The target is an archaeal ArnR1-like winged helix-turn-helix domain-containing protein.

Target sequence: MVALPPYIALISELERRRGIAKERDLYNSLREKYSLSIREFRKLLMILELRGVVHVETIKKEERMIYLVKQG

Starting antibody Fv (heavy chain H:, light chain L:, each numbered sequentially; target residues take no prefix): VH: EVQLVESGGGLVQPGGSLRLSCAASGFTLSYYFMHWVRQAPGQGLEWVAYIFPYIGKTSYADSVKGRFTISADTSKNTAYLQMNSLRAEDTAVYYCARDTDIDNLDNLGPALDYWGQGTLVTVSS VL: DIQMTQSPSSLSASVGDRVTITCRASQSISSYLAWYQQKPGKAPKLLIYSTSSLQSGVPSRFSGSRSGTDFTLTISSLQPEDFATYYCQQADGRPPSLTFGQGTKVEIK

Co-folded model of the target and the binder:
């Protein structure tokens, strides 16, 4: 069994959380499995947002919410 | 080794239907954006649709919206293009193509790194 | 709606020539551009992704660059295997839809 690609694991974790997560919580969940730096994680989120897979929303105090986008 | 093999092309009358298949090997289809791109005889490339099978996300060119449906069967590692209400202008070689790895952090937009051989669809009276 | 205009539509060149092909976007785009090579009867092959990044296995004589809305593919010294048609491709929107340029045919002089 080959481990899931990090971006697939990110999507899977968002699905488990009903399609919404705080950036901090999502990152902490993934970093333990993949030895992923915060910079790499944020780059991955940006790529996924450019592809329309996630939406990243800044709320306040540099806190970001991550939404899974299955449609459109 | 990554391979994509299209099948299902042929001759069909206007208003008819065809289903194209794209059998993938050497990678897990569900983890990649998969595209259909067509090329009319003597013409350039035209993007048709993509699917990201892991979450079922799809997108279509305006020219085919409502008539074509892209889908995937992950258990068969195969993508499909259901083409309905076919028109003469749909005549083309249809390629399936794999989008690049999302884990390649230098690749910030769609780019199609593997292509099948193409299958010819001819829509003629 | 973004249009990609490739120029020239065709060109004739000799082995060893420096060849430049341009794709112009109708408006400024934030997305990245890819370049493909296609030989008669064959599927396209990815050369350049993200405007200037060389795909694995592509010779270093190929390079890509950008100036404003103009994207350029350069072949520094044309080889016999480089006679082909070249396409640019961009993506726009969320989710992205893809647009190809109309192609540039590079022929033997």
């Amino acid at each position: 069994m080959v481990a899931l690609p990090p971006y697939i694991a990110l999507i899977s974790e968002l699905e488990r959380r009903r399609g919404i997560a705080k950036e901090r919580d999502l990152y902490n969940s993934l970093r333990e499995k993949y030895s992923l730096s915060i910079r790499e994680f944020r780059k991955l989120l940006m790529i996924l947002e450019l592809r329309g897979v996630v939406h990243v929303e800044t709320i306040k105090k540099e806190e970001r919410m991550i939404y899974l986008v299955k449609q459109g | 080794e990554v391979q994509l093999v299209e099948s299902g092309g042929g001759l069909v009358q206007p208003g008819g239907s065809l289903r194209l298949s794209c059998a993938a090997s050497g990678f897990t289809l569900s983890y990649y954006f998969m595209h259909w791109v067509r090329q009319a005889p003597g013409q350039g490339l035209e993007w048709v649709a993509y699917i990201f099978p892991y979450i079922g996300k799809t997108s279509y060119a305006d020219s085919v919206k409502g008539r074509f449906t892209i889908s995937a069967d992950t258990s068969k590692n195969t993508a499909y293009l259901q083409m309905n209400s076919l028109r003469a202008e749909d005549t083309a070689v249809y390629y399936c193509a794999r989008d690049t790895d999302i884990d390649n952090l230098d690749n910030l937009g769609p780019a199609l790194d593997y292509w099948g051989q193409g299958t010819l669809v001819t829509v003629s009276s | 709606d973004i249009q990609m205009t490739q120029s020239p539509s065709s060109l004739s060149a000799s082995v060893g020539d420096r060849v430049t092909i341009t794709c112009r976007a109708s408006q400024s785009i934030s997305s990245y551009l890819a370049w493909y090579q296609q030989k008669p009867g064959k599927a396209p092959k990815l050369l350049i992704y993200s405007t200037s990044s060389l795909q694995s296995g592509v010779p270093s004589r190929f390079s890509g660059s950008r100036s404003g809305t103009d994207f350029t593919l350069t072949i520094s010294s044309l080889q016999p295997e480089d006679f082909a048609t070249y396409y640019c491709q961009q993506a726009d929107g969320r989710p992205p839809s893809l647009t190809f340029g109309q192609g540039t045919k590079v022929e033997i002089k």

Every structure and every effect on binding described here comes from computation rather than from laboratory measurement.

## Trial 1: H:Phe33 and L:Ser97

H:Phe33 rests against the target's Arg51 and Val53, while L:Ser97 has no stable contact. What follows from changing H:phenylalanine 33 to leucine and L:serine 97 to arginine?

Predicted affinity is lower than for the starting design, which remains the baseline. The leucine reaches Arg51 but not Val53, and the arginine finds no lasting partner. A flat ring may suit Arg51 better than a branched chain does, although either replacement could be responsible.

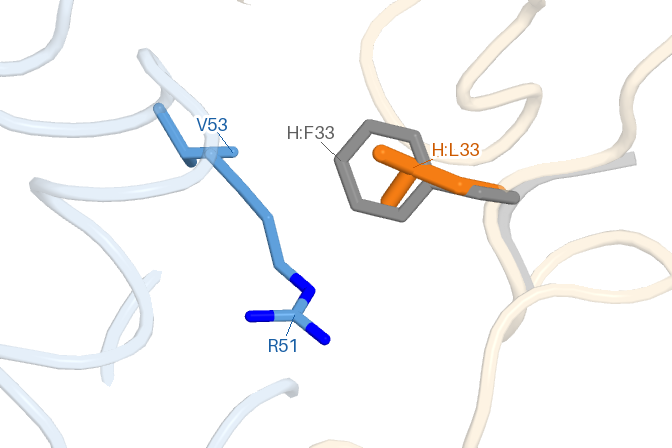
H:phenylalanine 33 to leucine, with the old side chain in gray, the new one in orange, and target residues Arg51 and Val53 in blue. Only one of the repeated predictions is pictured each time, with dashes for its possible hydrogen bonds; the text follows the consensus of the predictions, so the two can differ.

## Trial 2: H:Leu108 and L:Pro95

H:Leu108 lies against Met46 and Ile47 on a target helix, and L:Pro95 touches Gly72. How does the design fare with H:leucine 108 to isoleucine and L:proline 95 to leucine?

The pair is predicted to weaken binding greatly. The isoleucine trades Met46 for Lys43, L:Leu95 loses touch with the target, and the backbone hydrogen bond from H:Gly109 to Arg51 disappears. Branching nearer the backbone and removing a rigid proline may reshape both loops.

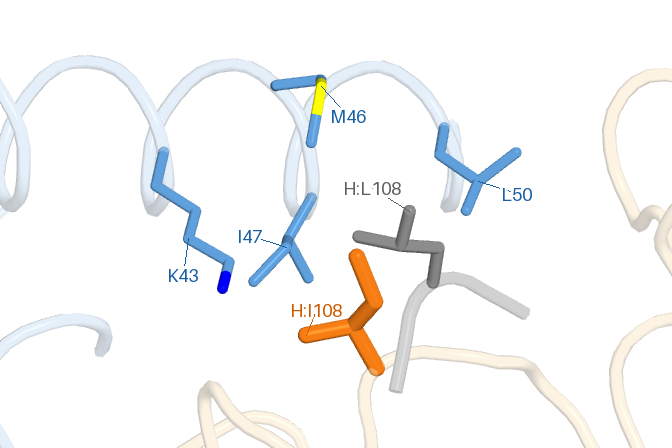
H:leucine 108 to isoleucine, beside target Lys43, Met46, Ile47 and Leu50.

## Trial 3: H:Tyr31 and H:Leu105

H:Tyr31 covers Leu4, Pro5 and Ile8, and H:Leu105 nestles among Glu40, Lys43, Leu44 and Ile47. They also form backbone hydrogen bonds to Tyr7 and Lys43, respectively. What do H:tyrosine 31 to glutamate and H:leucine 105 to arginine do?

Predicted affinity is far lower. The variant cannot be placed reliably on the target, so its contacts are unknown. Putting charges against largely nonpolar surfaces is a plausible cause.

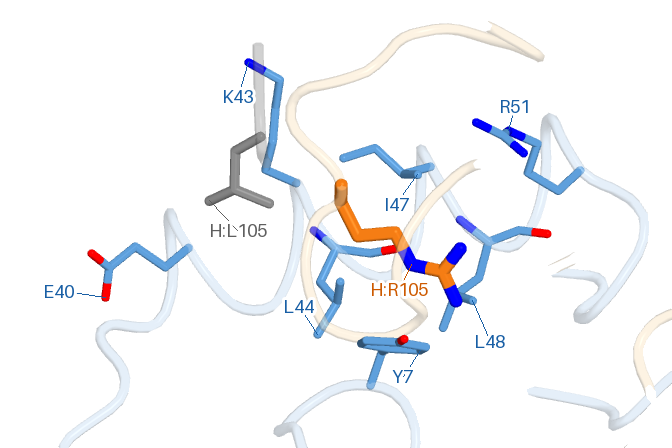
H:leucine 105 to arginine, laid onto the earlier design's pose near target Glu40, Lys43, Leu44 and Ile47.

## Trial 4: H:Ile102 and H:Asp103

Both of these CDR-H3 residues touch Tyr7, and H:Ile102 also meets Leu48. What comes of H:isoleucine 102 to valine with H:aspartate 103 to phenylalanine?

These replacements are predicted to weaken binding sharply. No dependable pose emerges, so contacts cannot explain the loss or assign it to either one.

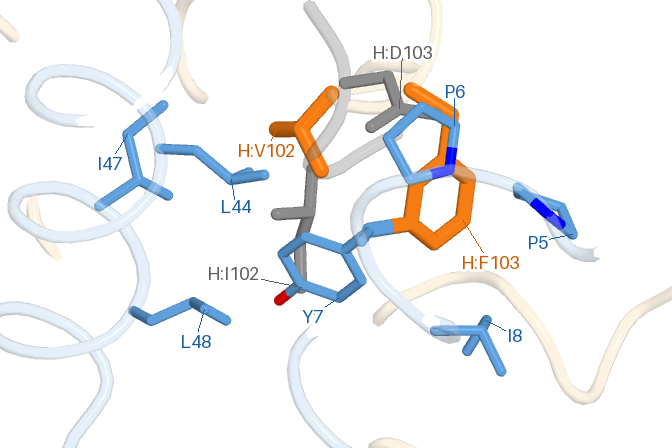
H:isoleucine 102 to valine and H:aspartate 103 to phenylalanine, near target Pro6, Tyr7 and Leu48.

## Trial 5: H:Phe33

In CDR-H1, the ring of H:Phe33 meets Arg51 and Val53. What is the effect of H:phenylalanine 33 to glycine alone?

Predicted affinity is much lower. Glycine holds neither contact, and H:Leu105 loses its backbone hydrogen bond to Lys43. Together with the leucine variant, this suggests that the position needs bulk against Arg51, preferably a ring.

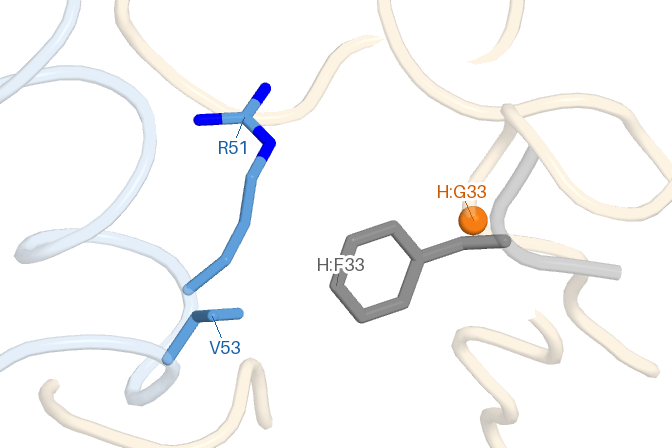
H:phenylalanine 33 to glycine, beside target Arg51 and Val53.

## Trial 6: H:Phe52 and H:Asp103

H:Phe52 in CDR-H2 sits on Ile8, Ile11 and Val53, and H:Asp103 touches Tyr7. How does binding respond to H:phenylalanine 52 to aspartate and H:aspartate 103 to valine?

It is predicted to weaken greatly, and the modelled complex is too uncertain to show contacts. A carboxylate would probably shed water at great cost on this hydrophobic patch, though the valine may contribute too.

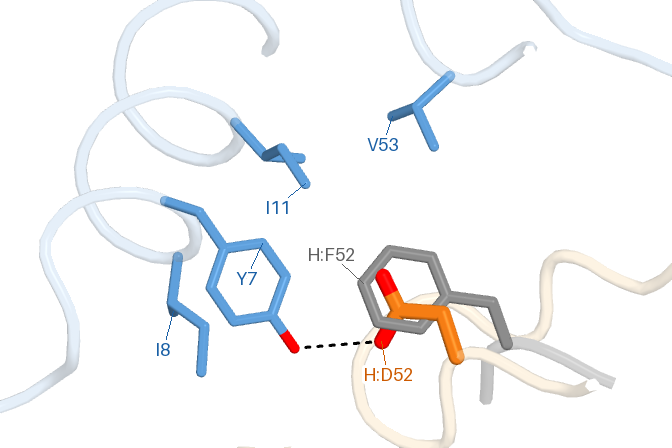
H:phenylalanine 52 to aspartate, with target Tyr7, Ile8, Ile11 and Val53.

## Trial 7: H:Lys57

H:Lys57 lies against Gly52 and Lys70 and hydrogen-bonds to the Gly52 backbone. What does H:lysine 57 to alanine bring?

Predicted affinity is higher, and the alanine joins the baseline. It touches Gln71, while H:Ile55 moves from Lys70 to Val53 and H:Phe33 releases Val53. Removing a positive charge beside Lys70 may outweigh the lost hydrogen bond.

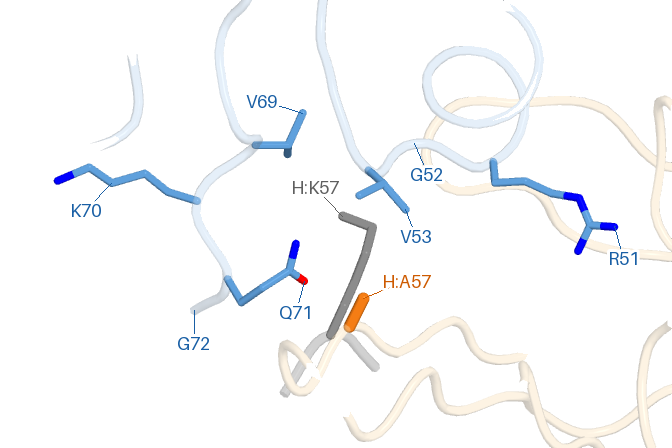
H:lysine 57 to alanine, near target Gly52, Val53, Lys70 and Gln71.

## Trial 8: H:Asp113 and L:Ser97

Neither H:Asp113 in CDR-H3 nor L:Ser97 in CDR-L3 consistently touches the target. What happens with H:aspartate 113 to alanine and L:serine 97 to arginine?

Together they are predicted to strengthen binding, and both enter the baseline. Neither new residue engages the target steadily, so direct contacts do not explain the gain. A shift in charge or loop shape is possible, but neither replacement can be credited alone.

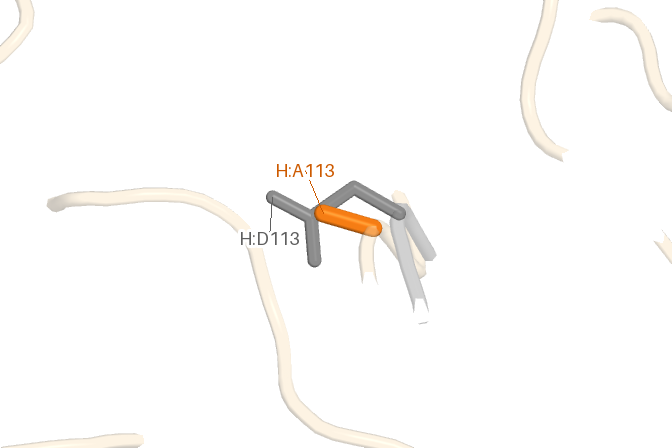
H:aspartate 113 to alanine, with no target residue near enough to draw.

## Trial 9: H:Tyr54 and L:Gly93

H:Tyr54 in CDR-H2 spans the helical Ile8 and Ile11, while L:Gly93 only grazes Leu50. What results from H:tyrosine 54 to proline and L:glycine 93 to leucine?

Predicted affinity is far lower than the baseline's. The leucine settles on Leu50, but the proline reaches only Ile8, which H:Phe52 no longer touches. Poorer coverage of the isoleucines may outweigh the added contact.

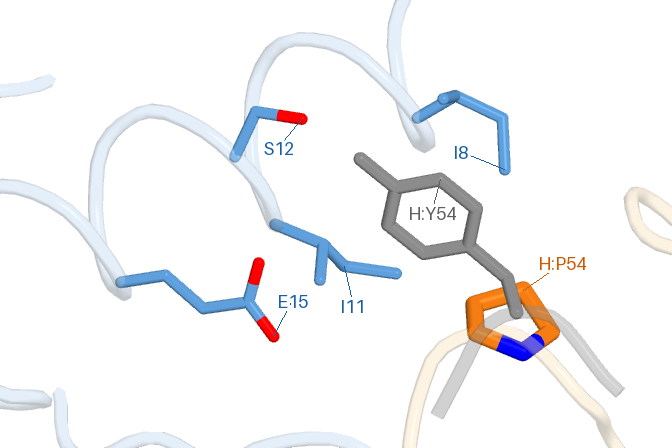
H:tyrosine 54 to proline, beside target Ile8, Ile11, Ser12 and Glu15.

## Trial 10: H:Gly56

H:Gly56 just brushes Gln71. How does H:glycine 56 to alanine compare?

Predicted affinity is about the same, and the baseline keeps glycine. Alanine makes equally faint contact, so its methyl group seems to fit without adding anything.

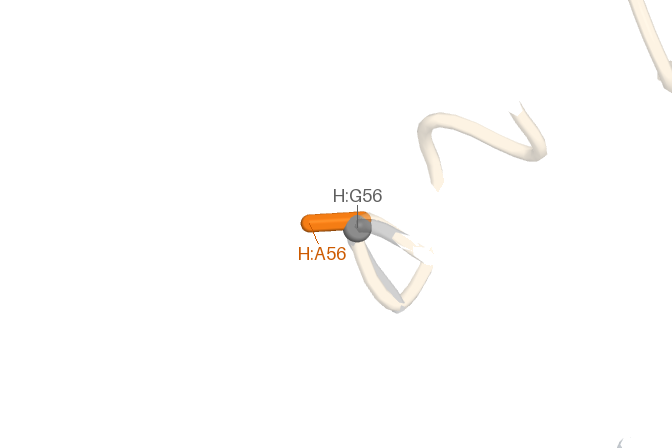
H:glycine 56 to alanine, with no target residue close enough to show.

## Trial 11: H:Asn104 and H:Asn107

Both CDR-H3 asparagines skim Ile47, and H:Asn107 also skims Arg51. What follows from H:asparagine 104 to tyrosine and H:asparagine 107 to aspartate?

The pair is predicted to weaken binding severely. The tyrosine meets Leu36, Glu40, Lys43 and Leu44, with a backbone hydrogen bond to Lys43, which the aspartate hardly reaches. Meanwhile H:Asp103 loses Pro6 and Tyr7, and H:Leu105 loses Glu40. The new ring may gain its place by displacing its neighbours.

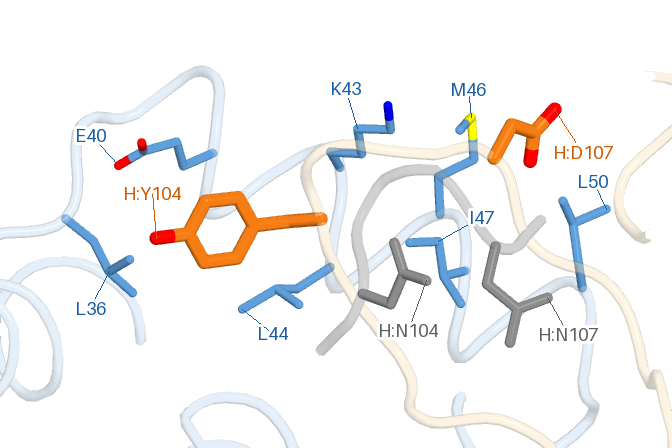
H:asparagine 104 to tyrosine and H:asparagine 107 to aspartate, with the old binder laid onto the new pose near target Leu36, Glu40, Lys43 and Leu44.

## Trial 12: H:Tyr54 and H:Ile102

H:Tyr54 covers Ile8 and Ile11, and H:Ile102 leans on Tyr7. What do H:tyrosine 54 to aspartate and H:isoleucine 102 to valine do?

Predicted affinity is lower. Valine keeps the Tyr7 contact, whereas aspartate gives up Ile11. A short, charged side chain on a nonpolar surface is the likelier cause.

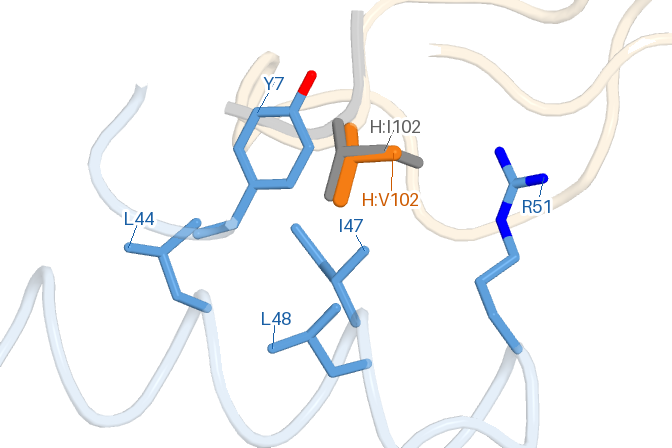
H:isoleucine 102 to valine, near target Tyr7, Leu44, Ile47 and Leu48.

## Trial 13: H:Asp106

H:Asp106 makes only glancing contact with Lys43. What is the effect of H:aspartate 106 to asparagine?

Predicted binding is essentially unchanged, and the baseline stands. Asparagine has no regular partner on the target, and the lost charge appears to matter little.

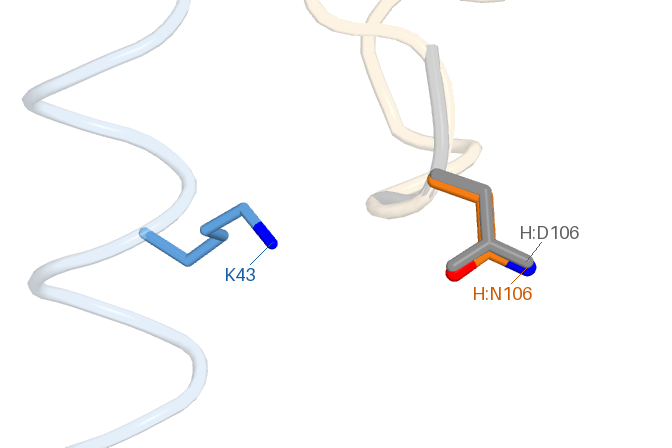
H:aspartate 106 to asparagine, beside target Lys43.

## Trial 14: H:Ile55 and H:Thr100

H:Ile55 rests on Val53 and Gln71, while H:Thr100 scarcely reaches Arg51. What comes of H:isoleucine 55 to threonine with H:threonine 100 to arginine?

Predicted affinity is much lower. H:Thr55 touches Ile11 instead, and H:Arg100 makes no stable contact. Lost hydrophobic packing on Val53, a positive charge near Arg51, or both could be responsible.

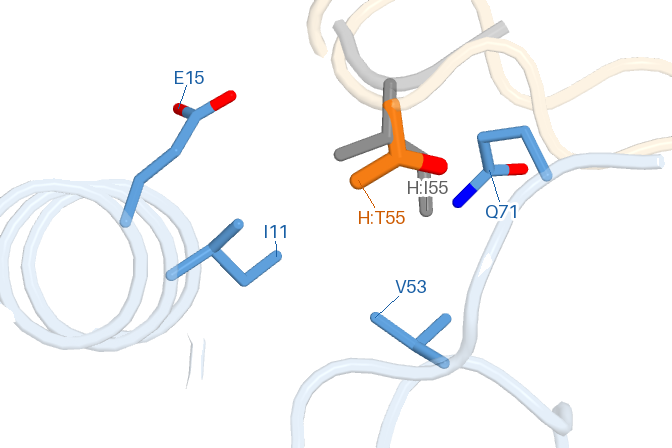
H:isoleucine 55 to threonine, with target Ile11, Glu15, Val53 and Gln71.

## Trial 15: H:Tyr54 and H:Pro110

H:Tyr54 lies across Ile8 and Ile11, and H:Pro110 flanks Arg51. How does the design fare with H:tyrosine 54 to arginine and H:proline 110 to glutamate?

Binding is predicted to weaken greatly. Yet the arginine keeps both isoleucines, hydrogen-bonds to Ser12 and forms a salt bridge with Glu15, and the glutamate still touches Arg51. Elsewhere H:Phe52 loses Ile8, and L:Arg94 loses its packing against Glu49. The polar gains may not repay the loss of the aromatic ring or of proline's rigidity.

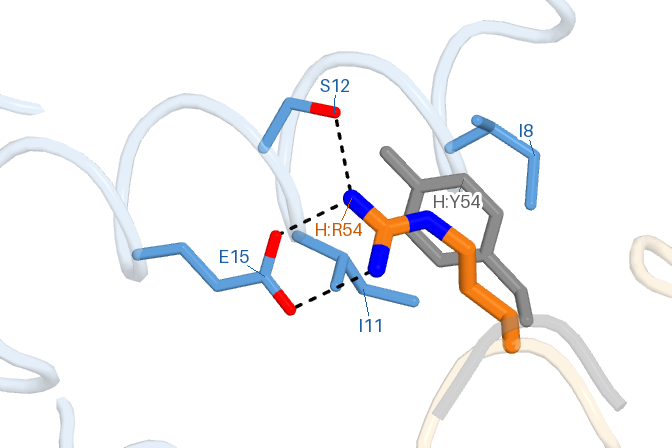
H:tyrosine 54 to arginine, beside target Ile8, Ile11, Ser12 and Glu15.

## Trial 16: H:Tyr54

The baseline's H:Tyr54 contacts Ile8 and Ile11. What does H:tyrosine 54 to glutamine do by itself?

Predicted affinity is far lower. Glutamine retains only Ile8, H:Phe52 loses Tyr7 and Ile8, and H:Ala57 loses Gln71. This isolated replacement suggests that the ring both covers the helix and helps seat the rest of CDR-H2.

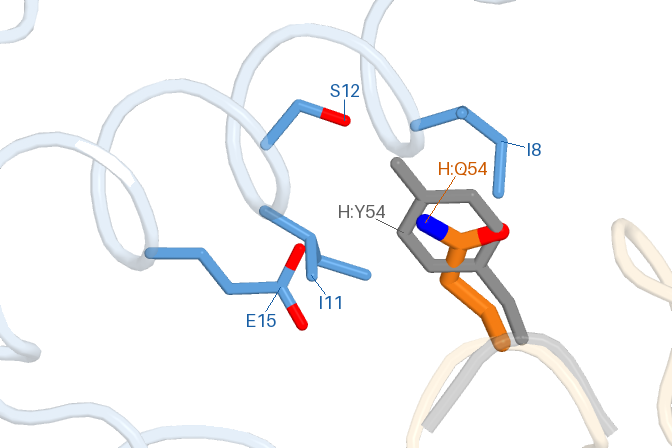
H:tyrosine 54 to glutamine, near target Ile8, Ile11, Ser12 and Glu15.

## Trial 17: H:Tyr31

H:Tyr31 sits against Leu4, Pro5 and Ile8, with a backbone hydrogen bond to Tyr7. What results from H:tyrosine 31 to phenylalanine?

Predicted affinity holds roughly level, so tyrosine stays. Phenylalanine preserves all of these contacts, which implies that the hydroxyl is dispensable.

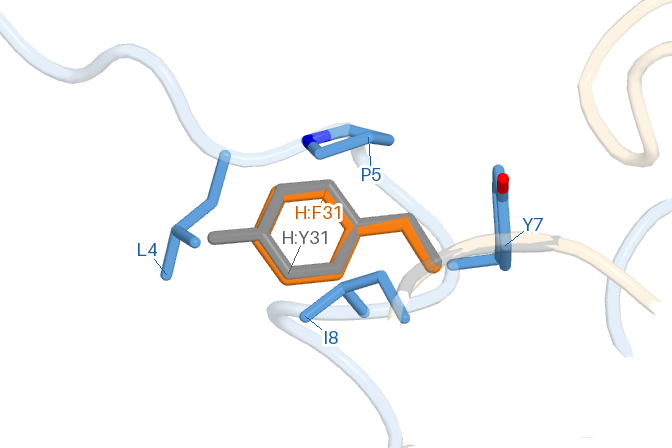
H:tyrosine 31 to phenylalanine, with target Leu4, Pro5, Tyr7 and Ile8.

## Trial 18: H:Tyr54

The ring of H:Tyr54 bridges Ile8 and Ile11. How does H:tyrosine 54 to threonine compare?

It is predicted to weaken binding sharply. Threonine touches only Ile8, and L:Arg94 loses a salt bridge with Glu49. Like the other replacements here, it probably cannot stand in for a broad aromatic face.

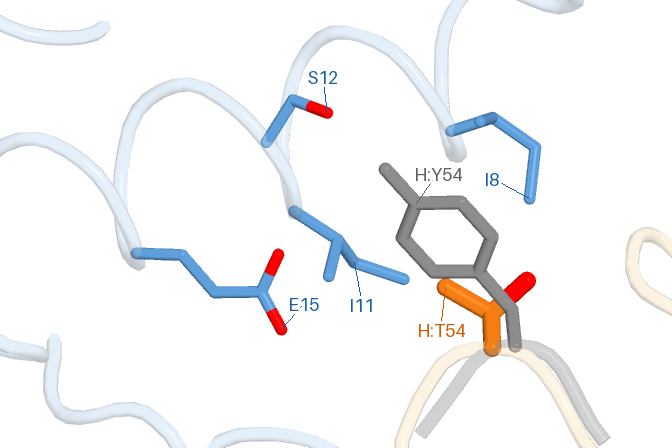
H:tyrosine 54 to threonine, beside target Ile8, Ile11, Ser12 and Glu15.

## What the predictions favor

The best design comes from trial 8 and carries H:lysine 57 to alanine, H:aspartate 113 to alanine and L:serine 97 to arginine. Its predicted affinity is far higher than the starting design's, and its interface is modelled with confidence.

Final sequence: VH: EVQLVESGGGLVQPGGSLRLSCAASGFTLSYYFMHWVRQAPGQGLEWVAYIFPYIGATSYADSVKGRFTISADTSKNTAYLQMNSLRAEDTAVYYCARDTDIDNLDNLGPALAYWGQGTLVTVSS VL: DIQMTQSPSSLSASVGDRVTITCRASQSISSYLAWYQQKPGKAPKLLIYSTSSLQSGVPSRFSGSRSGTDFTLTISSLQPEDFATYYCQQADGRPPRLTFGQGTKVEIK

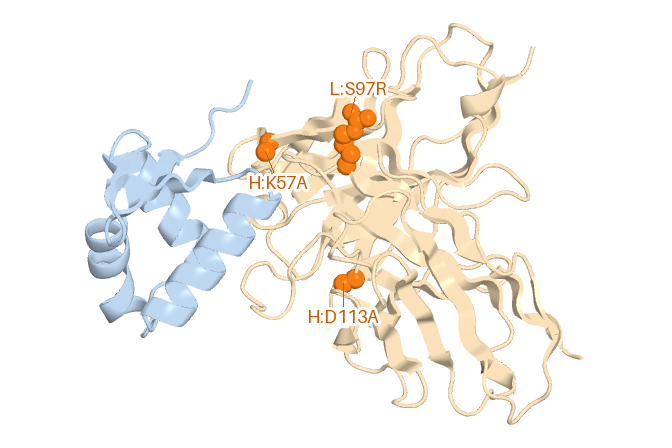
The whole final complex, with the target in pale blue, the binder in pale orange, and side chains that differ from the start as orange spheres.

The predictions favor aromatic rings at H:31, H:52 and H:54 over the nonpolar surface of Leu4, Pro5, Tyr7, Ile8 and Ile11. Tyrosine or phenylalanine serves at H:31, while no variant lacking H:Tyr54 matches the baseline. Nearby, they favor hydrophobic H:Ile55 on Val53 and a small, neutral alanine over lysine at H:57.

Arg51 is the other focus. It forms a salt bridge with H:Asp99, hydrogen-bonds to the H:Gly109 backbone, and is surrounded by the rings of H:Phe33, H:Pro110 and L:Pro96. Along the same helix, H:Leu105 and H:Leu108 supply nonpolar packing, and L:Arg94 pairs with Glu49. H:Ala113 and L:Arg97 are favored as a pair despite lacking steady contacts.

The predictions argue against shrinking H:Phe33 or H:Tyr54. Less certainly, because those replacements come in pairs, they also argue against putting charges at the hydrophobic positions, removing the interface prolines, or adding contacts that displace established ones.